# Substitutions in a nanobody against a Hyphomicrobiales dATP/dGTP diphosphohydrolase N-terminal domain-containing protein

Target sequence: MKSSSYLPRPRGFKHRSAGRDLCRENTIDPAANDEIAVDRFGEAMKAKLAVKREQGYGGWDDKEQCSAEHLSRLLREHVEKGDPVDVANFAMMLYQRGERIK

Starting nanobody (VHH) sequence: DVQLVESGGGLVQAGGSLRVSCAASGRTSSIDKTGWFRQAPGKEREFVAAIKLSSGRTYYADSVKGRFTISRDSAKNTVYLQMNSLKPEDTAVYYCAAILKIGYIGVGDEANYAYWGQGTQVTVSS

This is the structural model for those sequences.
Amino acid sequence: MKSSSYLPRPRGFKHRSAGRDLCRENTIDPAANDEIAVDRFGEAMKAKLAVKREQGYGGWDDKEQCSAEHLSRLLREHVEKGDPVDVANFAMMLYQRGERIK
Amino acid sequence: DVQLVESGGGLVQAGGSLRVSCAASGRTSSIDKTGWFRQAPGKEREFVAAIKLSSGRTYYADSVKGRFTISRDSAKNTVYLQMNSLKPEDTAVYYCAAILKIGYIGVGDEANYAYWGQGTQVTVSS
Repeated sequence: MKSSSYLPRPRGFKHRSAGRDLCRENTIDPAANDEIAVDRFGEAMKAKLAVKREQGYGGWDDKEQCSAEHLSRLLREHVEKGDPVDVANFAMMLYQRGERIK
Repeated sequence: DVQLVESGGGLVQAGGSLRVSCAASGRTSSIDKTGWFRQAPGKEREFVAAIKLSSGRTYYADSVKGRFTISRDSAKNTVYLQMNSLKPEDTAVYYCAAILKIGYIGVGDEANYAYWGQGTQVTVSS
């Protein structure tokens, strides 16, 4: 009765429905909103990595041929370009390698 | 150091074919990928194709896909660019270039190539 606001309806009509709620809708709580945002960002990260693989990029996990200093320089360059997905991917690479930004 | 020498350029009629070669010498084991760029008069140099020497994986610019094939002969330290269905707009100096086994870098940016050949002229007449 109350607020109201938040309730259901996916079902039908009036059909009654008045009353009872409905539209509840759904209001996503803050924790669920964070999870959705992270998942969507993760999909963007994966899509960008696929594009980079088609451009010949690779080998970030080979610590001998791809240094943390190199990844860190790329991260900073992409901060200057304003590319948040690229920055996140370089941060992910350093994180997966157990390394700090150098 | 790595040295790269192109050969095989020449004059060919539109619709024809030509193969250019890139022979590498010196510290060839340091090369990760060999690529081809081209520069037409009055234009910026542009990426054409590249091949990863260890796996044979190939990369092509959209403008040449389906017409050009890059390949390698590891025993001769040589990379080939077979150019078929040539058009007048393919006229350019073709350069081979090498990416070393260093870093996380792509094939399309000429700044990523550490060594360059002197180029070979390909001219496609109408």

Numbering is sequential along each chain and follows no antibody scheme. The target site combines helical residues, including Glu54, Gln55, His70 and the hydrophobic Leu74, Phe90 and Met93, with loop residues between Gly56 and Cys66.

In the starting binder, Lys33 of CDR1 hydrogen-bonds to the backbone of target Gly56, while CDR2 meets the target's Glu54–Gly56 stretch. CDR3 reaches target Gln55, Gln65, His70 and the hydrophobic residues. All structures and binding effects here are computational estimates that await experimental testing. Each design is made from, and compared with, the best so far, called the incumbent.

## Y59K

Y59K, in CDR2, is predicted to impair binding severely. Binder Tyr59 lies against target Glu54, Gln55 and Gly56, whereas the lysine design cannot be placed reliably on the target. A flexible, charged chain is probably a poor replacement for a flat ring, even beside an acidic residue.

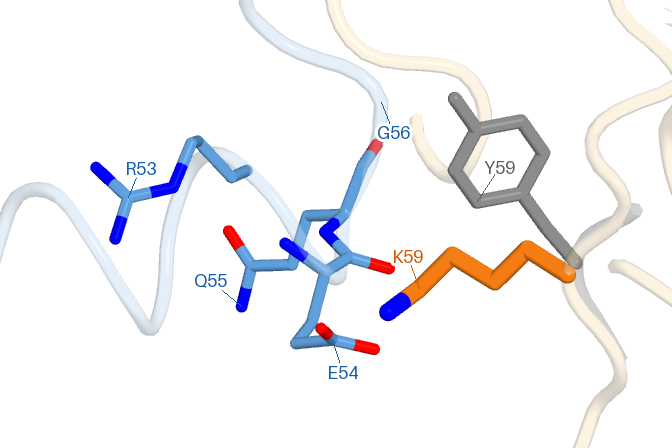
Y59K laid onto the earlier design's pose, with the old side chain in gray, the new one in orange and target Arg53 through Gly56 in blue. Each close-up shows one of several predicted models, with close polar atoms joined by dashes; the discussion ignores those that don't recur across predictions.

## Y59T

Threonine at the same position is predicted to impair binding. It only grazes the target stretch that tyrosine covers, and binder Arg57 loses its salt bridge to target Glu54. The ring may therefore both supply contact surface and steady its neighbour.

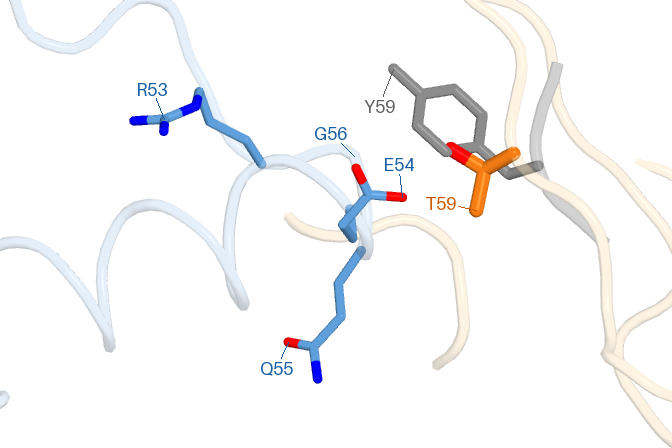
Y59T beside target Arg53, Glu54, Gln55 and Gly56.

## I105Y

The CDR3 substitution I105Y is predicted to improve binding. Isoleucine makes marginal contact with target Gly56, Tyr57 and His70, while tyrosine rests against His70. The backbone of binder Gly103 also gains a further hydrogen bond to target Gln65. An aromatic partner for the histidine plausibly helps seat the loop, and this design becomes the incumbent.

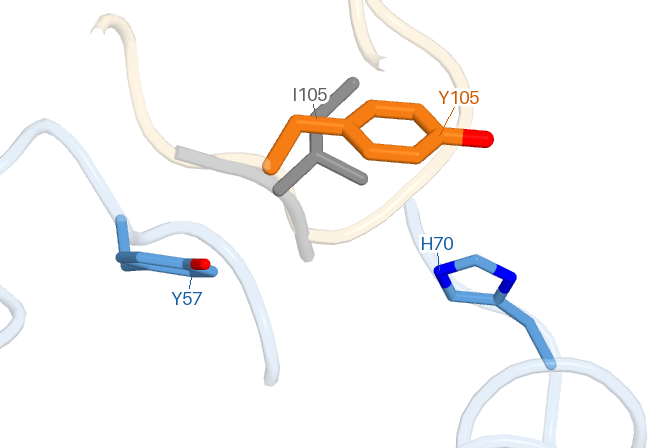
I105Y with target Tyr57 and His70.

## Y104W

Enlarging the neighbouring CDR3 ring through Y104W is predicted to impair binding. Binder Tyr104 sits in a pocket formed by target Tyr57, Gly58, Trp60, Leu74, Phe90 and Met93, and its backbone hydrogen-bonds to target His70. Tryptophan keeps the pocket contacts and extends to target Leu49 and Lys52, but the His70 bond disappears, as does the newly gained bond from binder Gly103 to target Gln65. The extra bulk may shift the loop at a cost that wider packing does not repay.

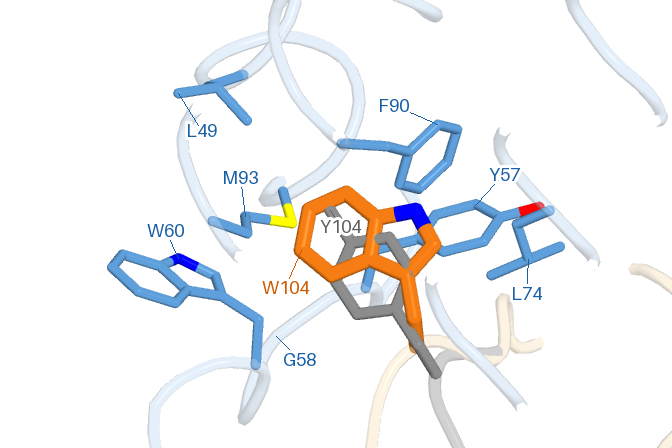
Y104W among target Leu49, Tyr57, Gly58, Trp60, Leu74, Phe90 and Met93.

## Y104R

Y104R is predicted to impair binding greatly. No dependable pose emerges, so the arginine's contacts are unknown. A likely cause is the penalty for burying a charge among the largely nonpolar target residues that surround the tyrosine.

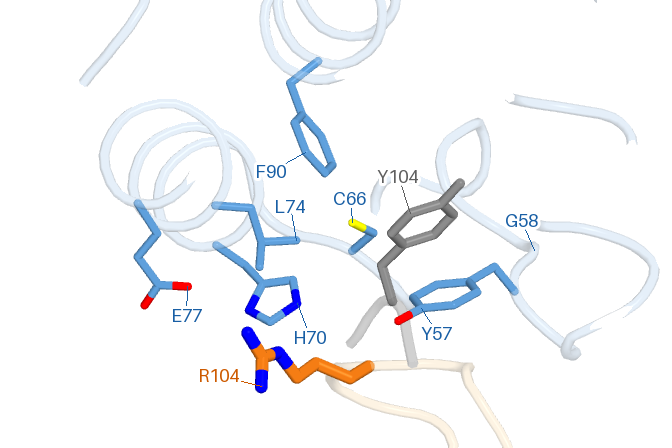
Y104R laid onto the earlier design's pose, near target Tyr57, His70, Leu74, Glu77 and Phe90.

## Y59G and I102G

Together, Y59G in CDR2 and I102G in CDR3 are predicted to impair binding severely. Binder Gly102 forms a main-chain hydrogen bond with target Gln65, which isoleucine only brushes, but Gly59 has no lasting contact with the target. The binder also loses the packing of Lys33 on target Gly56, the Arg57 salt bridge and the added Gly103 bond. Removal of the ring and greater loop flexibility could both contribute, and this design does not separate them.

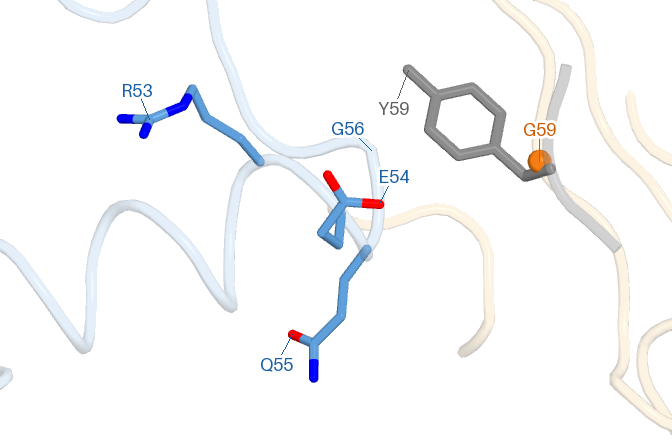
Y59G beside target Arg53 through Gly56.

## L100P and Y104W

Pairing L100P with Y104W in CDR3 is predicted to impair binding. Neither leucine nor proline at binder position 100 engages the target steadily. Tryptophan occupies the pocket, reaches target Leu49 and this time keeps the backbone bond to target His70, yet the added bond from binder Gly103 to target Gln65 is again missing. Loss of the His70 bond thus cannot explain both tryptophan results, and proline's own effect remains unclear.

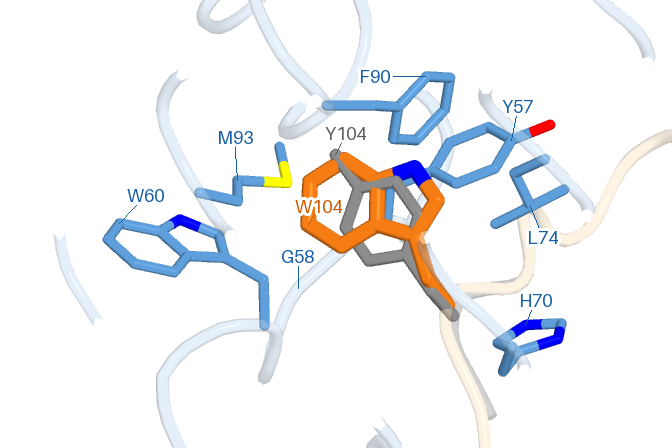
Y104W among target Tyr57, Trp60, His70, Leu74, Phe90 and Met93.

## Y105T

With Y105T, predicted binding is essentially unchanged. Threonine gives up the ring's packing on target His70, and binder Gly103 trades its added bond to target Gln65 for one to His70. Meanwhile, binder Lys101 settles against target Gln65 and binder Ile102 against target His70. These gains may offset the losses, and the incumbent keeps Tyr105.

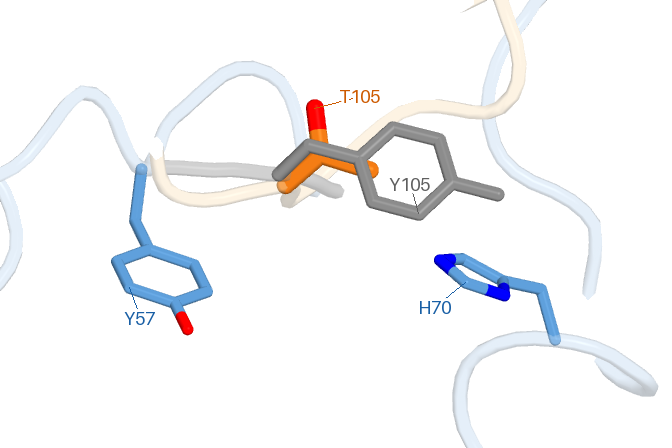
Y105T with target Tyr57 and His70.

## V107Y

V107Y, further along CDR3, is predicted to impair binding. Tyrosine preserves valine's main-chain hydrogen bond with target Gln55, adds a bond to the backbone of target Glu54 and lies against target Gln55 and Gly56. However, binder Tyr59 loses its packing on Glu54 and Gln55. The two rings appear to compete for the same surface.

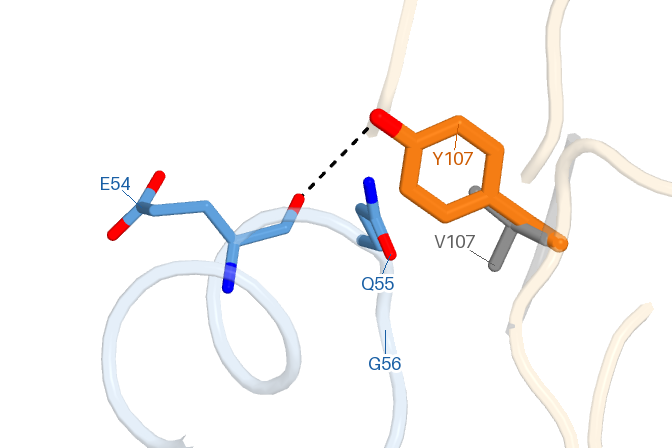
V107Y beside target Glu54, Gln55 and Gly56.

## G103S

Adding a small side chain through G103S is predicted to impair binding. Serine retains the main-chain pairing with target Gln65 but lacks glycine's further bond to that residue. Glycine may permit a backbone shape or close approach that serine hinders.

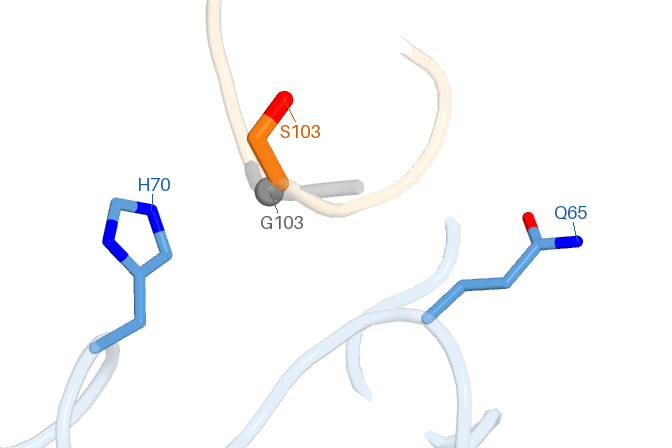
G103S with target Gln65 and His70.

## Y59H and Y104I

The combination of Y59H and Y104I is predicted to impair binding sharply, and the complex cannot be modelled with confidence. Histidine offers a smaller, more polar ring to the target's Glu54–Gly56 stretch, while isoleucine is hydrophobic but lacks tyrosine's reach into the pocket. Either substitution, or both, could be responsible.

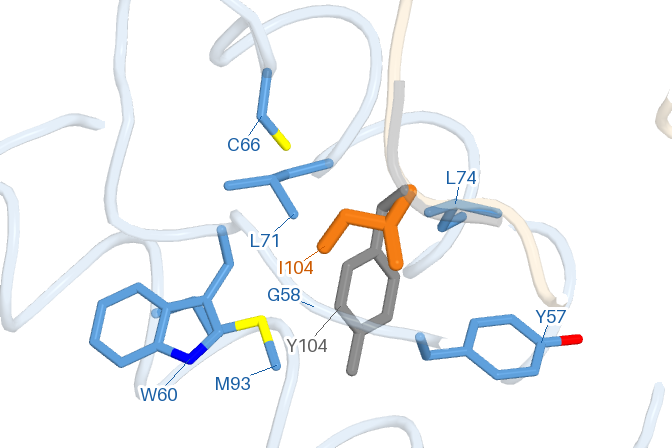
Y104I laid onto the earlier design's pose, near target Tyr57, Trp60, Leu71, Leu74 and Met93.

## Y105V

Y105V is predicted to impair binding. Like threonine, valine only skims target His70, and binder Gly103 switches its added bond from target Gln65 to His70. Binder Lys101 gains packing on target Gln65, and binder Tyr104 gains a main-chain bond with target Gly58. The packing of binder Ile102 on His70 seen with threonine does not appear, which may matter, but the contacts do not clearly explain why these similarly sized residues fare differently.

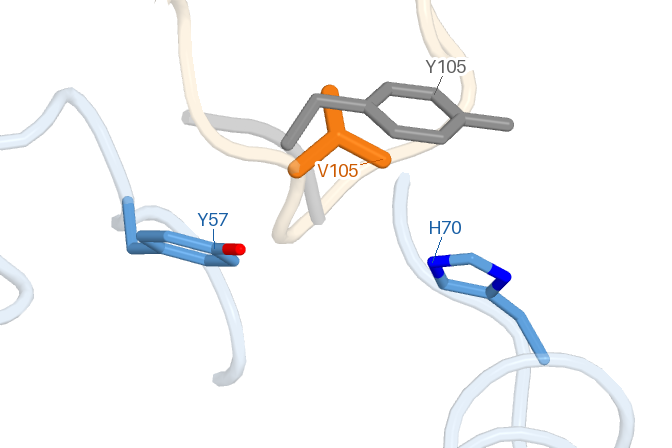
Y105V with target Tyr57 and His70.

## I102V

Shortening a CDR3 side chain through I102V leaves predicted binding about the same. Isoleucine lightly touches target Glu64 and Gln65, and valine lightly touches only Gln65, so the removed methyl group seems to contribute little. The incumbent retains Ile102.

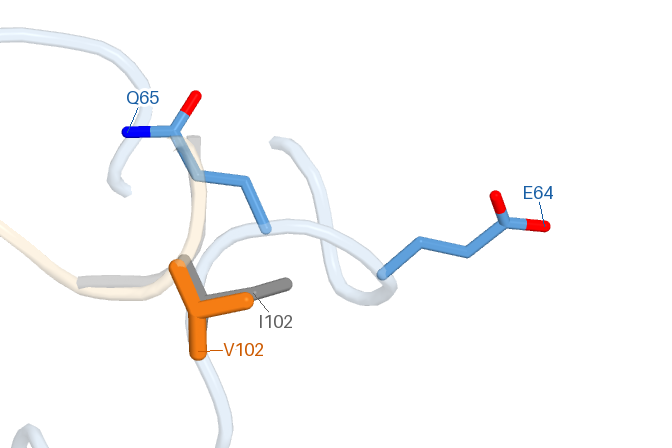
I102V beside target Glu64 and Gln65.

## Y59L and Y104Q

A design carrying Y59L and Y104Q is predicted to impair binding severely, and it yields no trustworthy pose. Leucine removes the flat face that meets the target's Glu54–Gly56 stretch, and glutamine would bring a polar amide to the hydrophobic pocket. Both are plausible costs, though their shares are unknown.

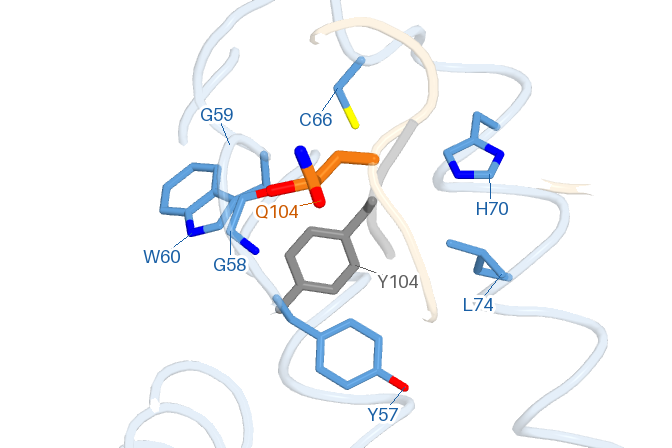
Y104Q laid onto the earlier design's pose, near target Tyr57, Trp60, Cys66, His70 and Leu74.

## R57K

R57K, in CDR2, has no appreciable effect on predicted binding. Lysine keeps the positive charge, but the salt bridge to target Glu54 gives way to glancing contact with target Arg53 and Glu54. The bridge itself therefore seems dispensable, at least while a positive charge stays nearby. Arg57 remains in the incumbent.

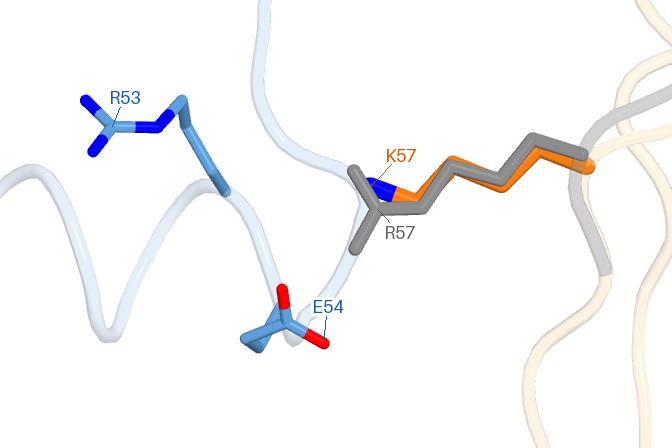
R57K beside target Arg53 and Glu54.

## A111S and N112D

A111S and N112D, late in CDR3, are together predicted to improve binding. Binder residue 111 has no persistent target contact before or after, and residue 112 stays at the fringe of target Tyr57, so the contacts do not explain the gain. An effect on loop conformation or charge is possible, but neither substitution can be credited alone. Both join Tyr105 in the new incumbent.

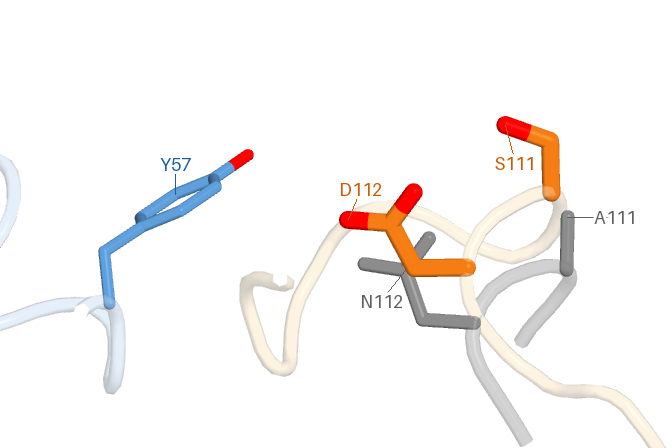
A111S and N112D with target Tyr57.

## Y59D and G106R

Y59D with G106R is predicted to impair binding greatly, leaving no reliable model of the complex. Aspartate would replace the CDR2 ring with a negative charge near target Glu54. Arginine would add bulk in CDR3 where glycine just meets target Gln55 and Tyr57. Repulsion, lost packing and crowding are all possible causes, and the incumbent stands.

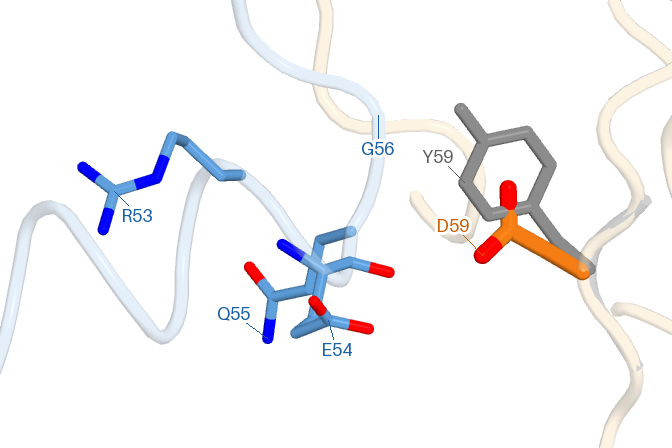
Y59D laid onto the earlier design's pose, beside target Arg53 through Gly56.

## The final design: I105Y, A111S and N112D

The best design overall carries I105Y, A111S and N112D. It is predicted to bind far better than the starting nanobody, although its modelled interface is only moderately confident.

Final sequence: DVQLVESGGGLVQAGGSLRVSCAASGRTSSIDKTGWFRQAPGKEREFVAAIKLSSGRTYYADSVKGRFTISRDSAKNTVYLQMNSLKPEDTAVYYCAAILKIGYYGVGDESDYAYWGQGTQVTVSS

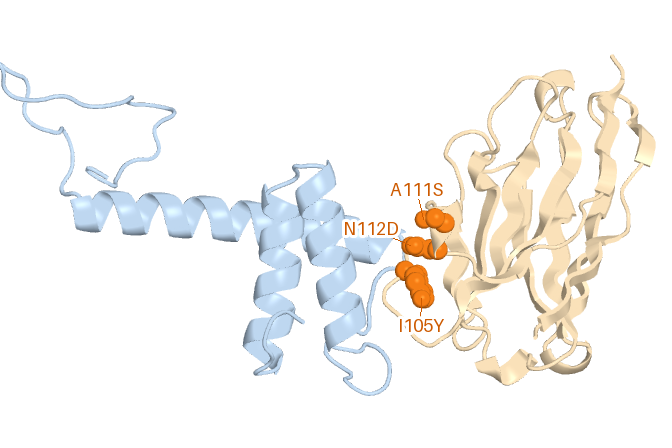
The whole final complex, with the target in pale blue, the binder in pale orange and the side chains changed by I105Y, A111S and N112D as orange spheres.

## What this target wants from a binder

The predictions favor an interface built on two binder tyrosines: Tyr59 against the target's Glu54–Gly56 stretch, and Tyr104 in the pocket lined by target Tyr57, Trp60, Leu74, Phe90 and Met93. Every design that replaces either is predicted to bind less well. Around them, binder Lys33 bonds to the backbone of target Gly56, and the main chains of binder Gly103 and Val107 pair with target Gln65 and Gln55, respectively.

At binder position 105, the predictions favor tyrosine against target His70, with threonine comparable and isoleucine or valine poorer. They also favor Ser111 and Asp112 as a pair, for unresolved reasons, and tolerate conservative substitutions at 57 and 102.

They disfavor small or charged residues at binder position 59, tryptophan or arginine at 104, serine at 103 and a bulky ring at 107. On this target, the added contacts of a larger side chain appear unhelpful when they displace those the binder already makes.